A binder for this site had to satisfy two kinds of chemistry at once. The target, a KEOPS complex Pcc1-like subunit from a Candidatus Bathyarchaeota archaeon, presented a helix with exposed hydrophobic side chains beside a strand edge, in a neighborhood rich in lysine. Nonpolar surface had to be covered without stranding the charges and backbone groups around it. Every structure and binding outcome described here was computed, and none was tested by experiment.

The target sequence: MSTKELRKITVEIPFKNEDTALIIYKSILPEITNKKSRRNQVKAKIKNNKIILAFYSRKTTMIRALCNSYIRWILSIVKVLEVLSQ

The starting binder, a 126-residue nanobody: QVQLVESGGGLVQAGGSLRLSCAVSGRIDRIVEVGWFRQAPGKEREFVAGIMLVIGRTYVADSAKGRFTISRDNAKNSVYLQMDSLKPEDTALYYCAATPIVSSEDLPDEDDFEYWGQGTQVTVSS

Structure prediction before any mutation:
């Protein structure tokens, strides 16, 4: 399905530095590439110290659910990294 | 700041083989996928094959399936397109392209490819 036929929300998530952003980015790559859905699409890009996420769906409720899931997941990874660096 | 340089194009008889190379340099730690696109005279540019650098997953367009193989050499930061059983219909300008965008869709979106080489001509005579 083309992403141009769906509603889109873009979220930019800043991190403390580029190394943290890169670690998080590489951690979420496998899930994004393994997730297959006719209704929803996720794209991710790293830029400097930010991860840019784009969520595509026909319904805004689905976009909100996808976004919340990724934010919670990324937050969990960040918390683990903070514990391990102590 | 990614640079792509293609090589390996040329003239070949139908049924022959060519290997295209794409040397990738610059901030390659941010690149997720490298792919080959082609544009024949009078036609729109189309996807040929791609490889996801971290995961190693490959995808080959239906028109090239079974005949073309994409691979990589991490030591040389290079991606290769091995083209076998070439047909006159494969005649085109072949581009190497790279994207920093990972997508949940299997089929690459050409609009996501931010970095492009200048292209290498492949001509298949009948």
């Amino acid at each position: 399905m083309s992403t141009k036929e769906l509603r889109k929300i873009t979220v930019e998530i800043p991190f403390k530095n580029e190394d943290t952003a890169l670690i998080i980015y590489k951690s979420i790559l496998p899930e994004i590439t393994n997730k297959k859905s006719r209704r929803n699409q996720v794209k991710a890009k790293i830029k400097n110290n930010k991860i840019i996420l784009a969520f595509y769906s026909r319904k805004t409720t689905m976009i909100r659910a996808l976004c919340n899931s990724y934010i919670r997941w990324i937050l969990s990874i960040v918390k683990v990294l903070e514990v391990l660096s102590q | 700041q990614v640079q792509l340089v293609e090589s390996g194009g040329g003239l070949v008889q139908a049924g022959g083989s060519l290997r295209l190379s794409c040397a990738v340099s610059g901030r390659i730690d941010r690149i997720v996928e490298v792919g080959w696109f082609r544009q024949a005279p009078g036609k729109e540019r189309e996807f040929v094959a791609g490889i996801m650098l971290v995961i190693g997953r490959t995808y080959v367009a239906d028109s090239a399936k079974g005949r073309f193989t994409i691979s990589r050499d991490n030591a040389k930061n290079s991606v290769y397109l091995q083209m076998d059983s070439l047909k006159p219909e494969d005649t085109a300008l072949y581009y190497c392209a790279a994207t920093p965008i990972v997508s949940s869709e299997d089929l690459p979106d050409e609009d996501d490819f931010e970095y492009w080489g200048q292209g290498t001509q492949v001509t298949v005579s009948s």

Residues are numbered sequentially along each chain, without an antibody numbering scheme. At the start, the binder's CDR1 and CDR2 lay against the target's helical surface. In CDR3, V102 and S104 paired backbone to backbone with the target's A44 and V42, while acidic side chains met its K36, K43 and K45. Each candidate was compared with its parent, the best design up to that point.

The first candidate combined D112V and E114T in CDR3, a probable severe impairment. In the parent, D112 formed a salt bridge with the target's K43, and E114 with its K45. Neither valine nor threonine could supply that charge, and the candidate could not be placed reliably on the target. Lost charge pairing was a plausible cause.

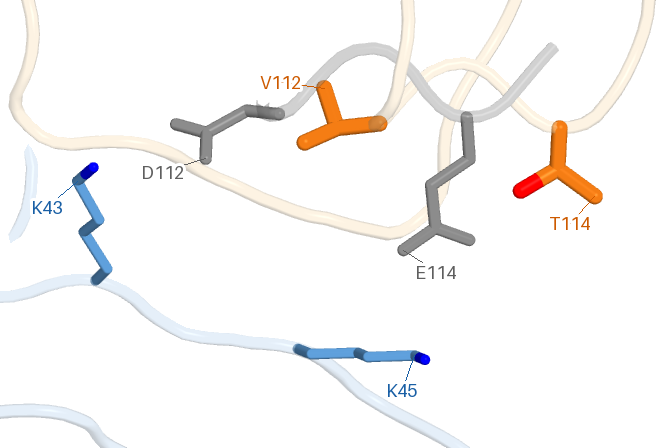
D112V and E114T beside the target's K43 and K45, with old side chains in gray, new ones in orange and target residues in blue. Here and below, any dashes link polar atoms that lie close in one sampled model; only those that persist from model to model count as bonds in the text.

Introducing I55L and E114L lowered the predicted affinity. In CDR2, I55 had only grazed the target's T33, whereas leucine rested against its P30. L114, however, gave up the salt bridge to the target's K45 and found no lasting partner. The new packing apparently did not make up for that loss.

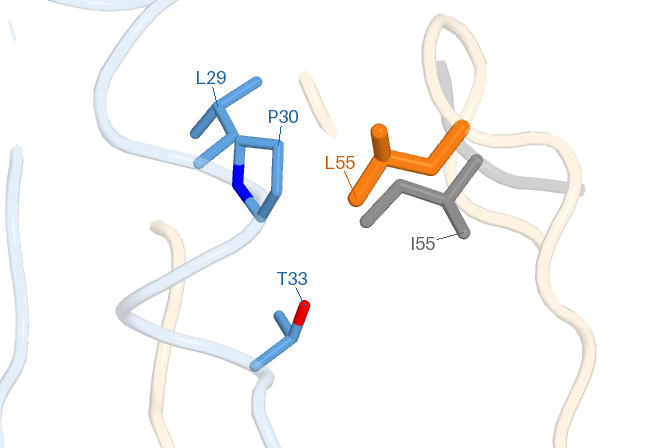
I55L near the target's L29, P30 and T33.

With E33N and E105G, the modelled hold on the target was firmer than the parent's. Binder position 33, in CDR1, made no persistent contact in either form. E105 had leaned on the target's Q41, while glycine formed backbone hydrogen bonds with its I32, T33 and K35. Glycine's flexibility may have let CDR3 settle differently, although both substitutions also removed negative charge. This candidate became the parent.

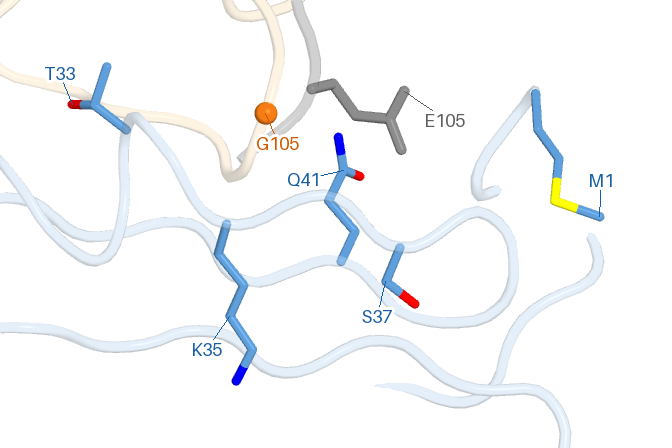
E105G with the target's T33, K35, S37 and Q41.

D29K with I55H was a probable wash. In CDR1, D29 had scarcely reached the target's L22 and K26, whereas lysine packed on the former and hydrogen-bonded to the latter through the backbone. H55 exchanged packing on the target's T33 for a hydrogen bond. Meanwhile, G105 lost its bonds to the target's I32 and T33, so gains and losses may have cancelled. The parent was kept.

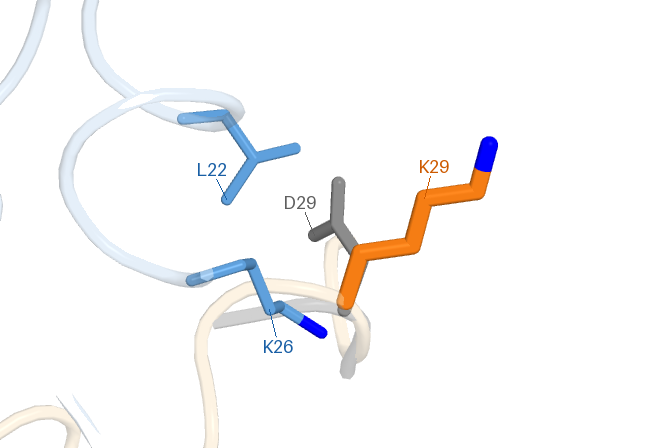
D29K next to the target's L22 and K26.

Introducing V54H and G105R raised the predicted affinity. V54 had covered the target's L29 and P30. Histidine still packed on L29, and also packed against and hydrogen-bonded to the target's T33, so its polar ring seemed suited to this partly nonpolar patch. R105 gave up glycine's backbone bonds and lay against the target's Q41. Both substitutions were carried forward, with their separate shares unknown.

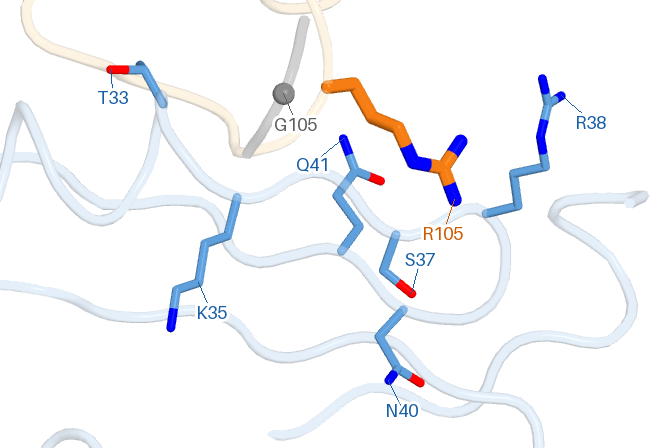
G105R among the target's T33, K35, S37, R38, N40 and Q41.

Against this new parent, D29Q with V32M had a looser predicted hold. Glutamine lost the backbone hydrogen bond that D29 by now made to the target's K26. In CDR1, M32 reached the target's Y25 in addition to the L29 that valine had touched. The extra packing brought no net benefit, and the contacts did not clearly explain the decline.

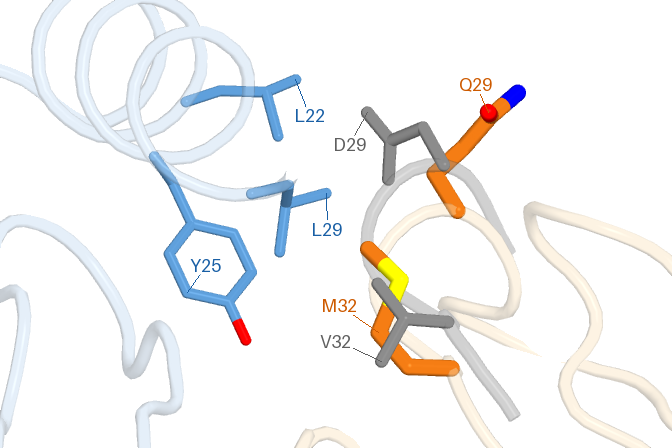
V32M and D29Q near the target's L22, Y25 and L29.

V32K with S104V was a probable major impairment. V32 had rested on the target's L29, an unpromising neighbor for a charged amine. S104 had packed on the target's I32 and V42 and hydrogen-bonded to the V42 backbone, and valine was bulkier and had no hydroxyl to offer. No dependable binding arrangement emerged, and either substitution could have been responsible.

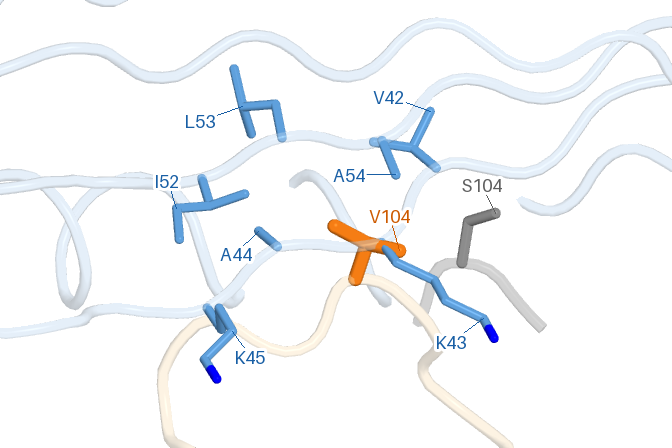
S104V, with the variant overlaid on the parent's pose, near the target's V42, K43, A44 and K45.

Introducing H54Y and E114A sharply lowered the predicted affinity. Tyrosine packed on the target's K26 and L29 but lost histidine's packing and hydrogen bond at its T33. Alanine removed the salt bridge to the target's K45. Every candidate lacking E114 had now fared poorly, which suggested that its charge mattered, though it was never changed alone.

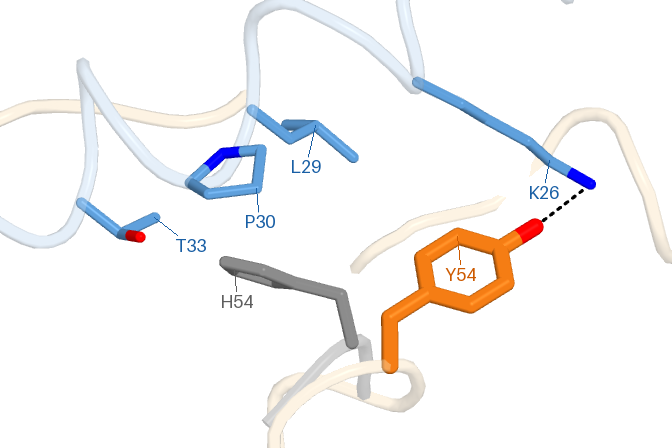
H54Y against the target's K26, L29, P30 and T33.

The I55D and S103D candidate had a firmer modelled hold than its parent. D103 kept serine's hydrogen bond to the target's Q41 and added packing on its Q41 and K43, placing a carboxylate in positive surroundings. D55 only brushed the target's N34, as isoleucine had its T33. The binder's R57 gained a hydrogen bond to N34, while its D109 lost a salt bridge to K43. Added negative charge may have suited this basic surface, and the candidate became the parent.

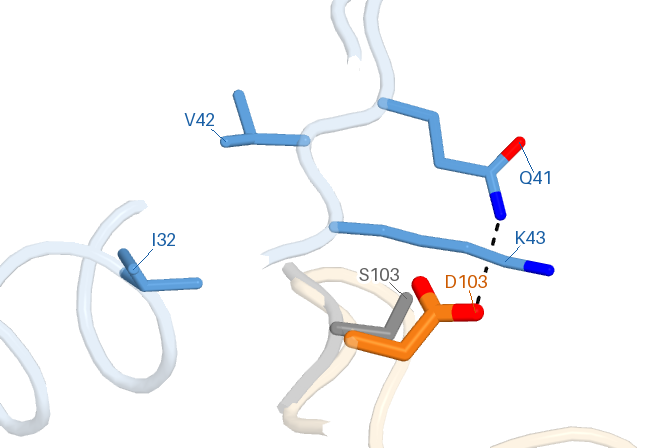
S103D beside the target's I32, Q41, V42 and K43.

D103L with S104D was a probable severe impairment. Leucine could not reproduce D103's hydrogen bond to the target's Q41. Aspartate put a charge where S104 had fitted against the target's I32 and V42, and a carboxylate could not donate a hydrogen bond to the V42 backbone. No reliable pose was found, as with the earlier replacement of S104.

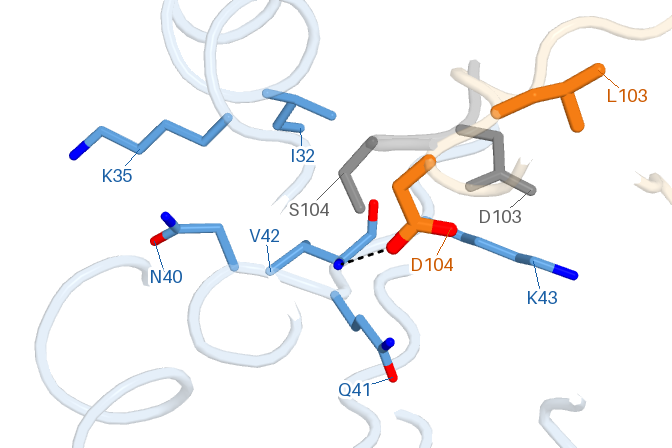
S104D and D103L with the target's I32, K35, N40, Q41, V42 and K43.

Introducing H54V and V102F greatly reduced the predicted affinity. Returning to valine left binder position 54 only skimming the target's L29 and T33, without histidine's hydrogen bond. F102 kept the backbone pairing with the target's A44, but its packing shifted from A44 to T33. The binder's R30, M52 and R57 also lost contacts, as might happen if the large ring pushed the surfaces apart.

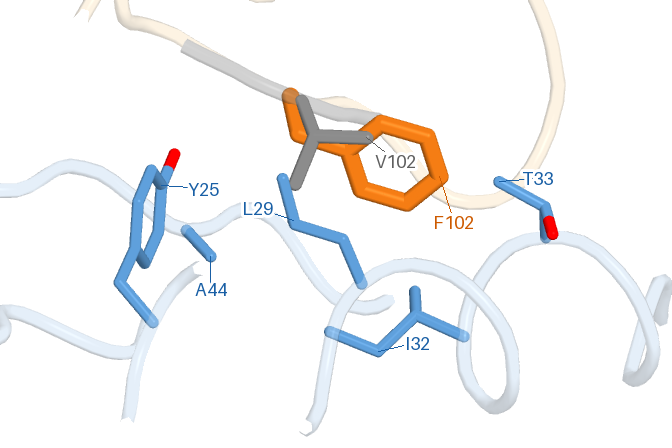
V102F among the target's Y25, L29, I32, T33 and A44.

With V32Y and V102I, the predicted hold was looser. Both larger side chains kept their old contacts and also reached the target's Y25. However, the binder's D29 lost its hydrogen bond to the target's K26, and H54 lost its bond to T33. The added bulk may have displaced neighboring polar groups.

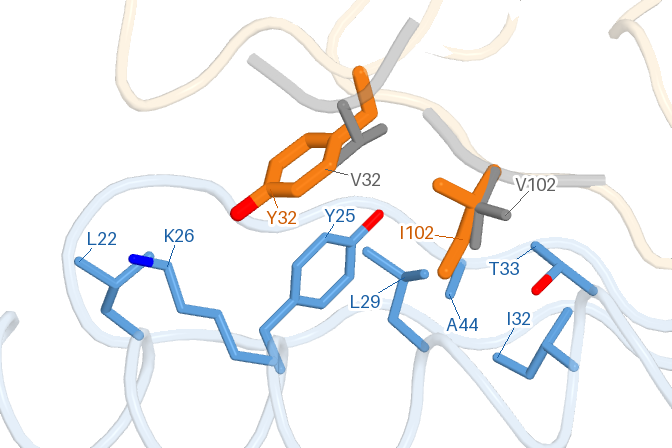
V102I and V32Y near the target's Y25, L29, I32 and A44.

R30K with H54L was a probable impairment. In CDR1, R30 had formed a salt bridge with the target's E18 and packed on its I46. Lysine kept the charge but hardly reached either residue, perhaps for want of arginine's length and broad tip. L54 still covered the target's L29 and P30 but lost the packing and hydrogen bond at its T33.

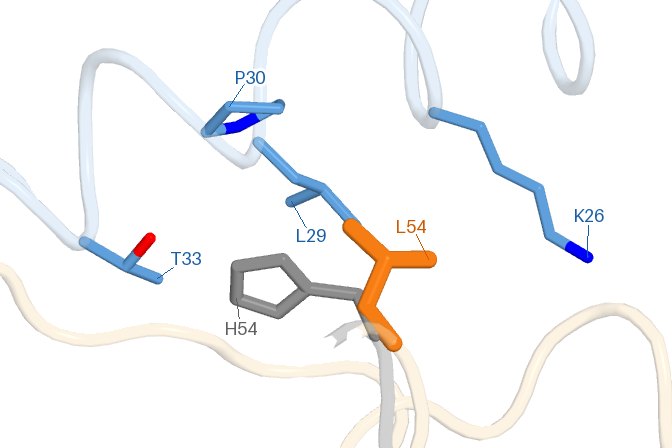
H54L facing the target's K26, L29, P30 and T33.

Introducing R57Y and R105P lowered the predicted affinity by a wide margin. Tyrosine packed on the target's K35 and removed a positive charge near its K36, but gave up R57's hydrogen bonds to the target's T33 backbone and N34. Proline touched the target's R38 instead of its Q41. The neighboring D103 lost its grip on Q41, and S104 lost a bond to the V42 backbone, suggesting that proline's rigid ring distorted CDR3.

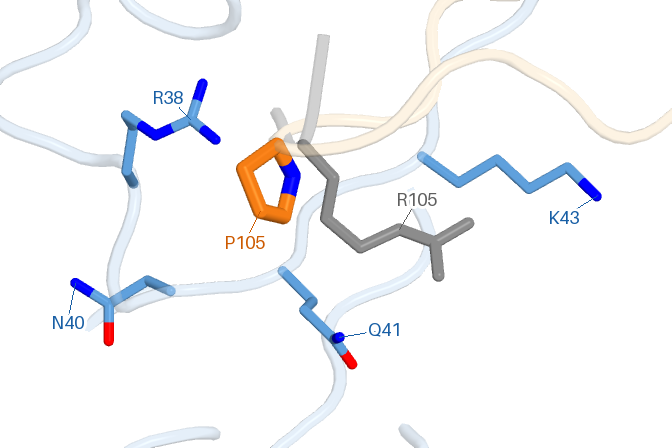
R105P near the target's R38, N40, Q41 and K43.

With D103V and D106G, the modelled hold was neither firmer nor looser. V103 packed on the target's K43 but left its Q41, and G106 dropped the salt bridge to its K36. New contacts, from the binder's I101 to the target's K43 and from R105 to the S37 backbone, may have compensated. Neither aspartate appeared indispensable, but the parent was retained.

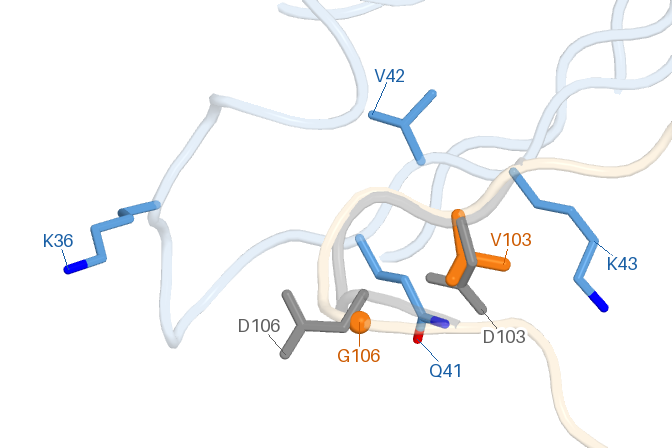
D103V and D106G with the target's K36, Q41, V42 and K43.

R27T with V102I was a probable impairment. In CDR1, R27 had formed a salt bridge with the target's E18, whereas the short, neutral threonine made no lasting contact. I102 again added packing on the target's Y25, while the binder's D29, P100 and D103 each lost some packing. Both the missing charge and the extra bulk could have contributed.

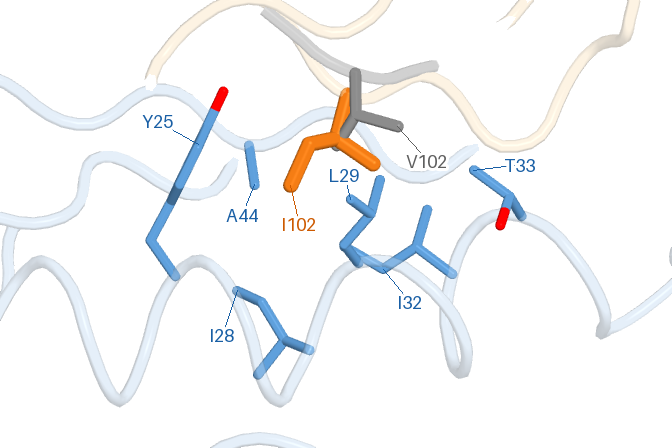
V102I among the target's Y25, I28, L29, I32, T33 and A44.

Introducing D103L and R105K sharply lowered the predicted affinity. Leucine packed on the target's K43 but lost aspartate's contacts with its Q41, which K105 only grazed where arginine had packed. The binder's R57 also lost its hydrogen bond to the target's N34. Since the V103 candidate had left Q41 without penalty, that loss alone did not explain the result. Leucine's size or the change to lysine may have mattered.

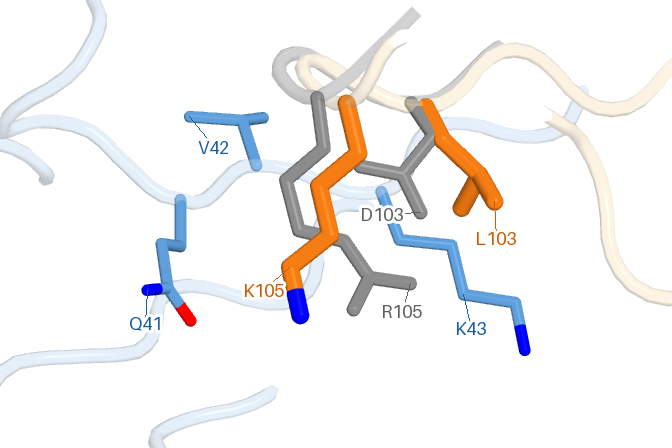
D103L and R105K beside the target's Q41, V42 and K43.

The best design overall was therefore the parent established by I55D and S103D. Relative to the start it carried E33N, V54H, I55D, S103D and E105R, and it was predicted to bind far better, with a confidently modelled interface.

Its sequence: QVQLVESGGGLVQAGGSLRLSCAVSGRIDRIVNVGWFRQAPGKEREFVAGIMLHDGRTYVADSAKGRFTISRDNAKNSVYLQMDSLKPEDTALYYCAATPIVDSRDLPDEDDFEYWGQGTQVTVSS

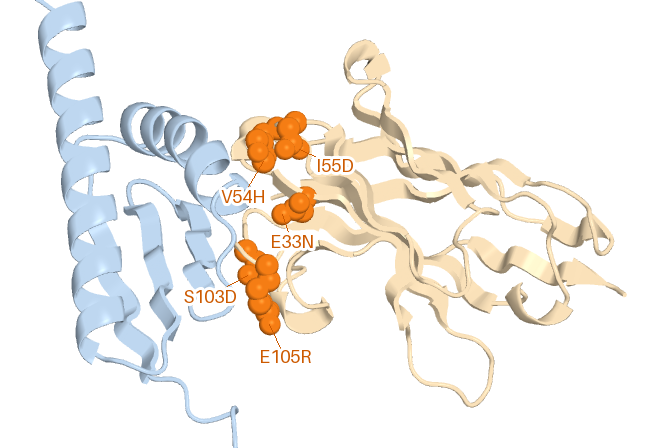
The final complex, with the target in pale blue, the binder in pale orange and side chains that differ from the start as orange spheres.

Because substitutions came in pairs, the preferences at single positions remained inferences. At the center, the predictions favored compact side chains on a CDR3 paired with the target's strand edge: valine at binder position 102, against the target's L29, I32 and A44, and serine at 104, against its V42. On the helix, they favored valine at binder position 32 and histidine at 54, which both covered the target's L29 and hydrogen-bonded to its T33.

Around that center, the predictions favored acidic binder residues at 112 and 114 for the target's K43 and K45, and arginines at 27 and 30 for its E18. The best design also used R57 to hydrogen-bond to the target's T33 and N34, and D103 and R105 to engage its Q41, though valine at 103 was tolerated alongside glycine at 106. The changes to avoid were added bulk at binder positions 32 and 102, replacement of S104, leucine at 103, proline at 105 and loss of the charge at 114. Extra hydrophobic contact did not improve predicted binding when it came at the expense of these polar partnerships.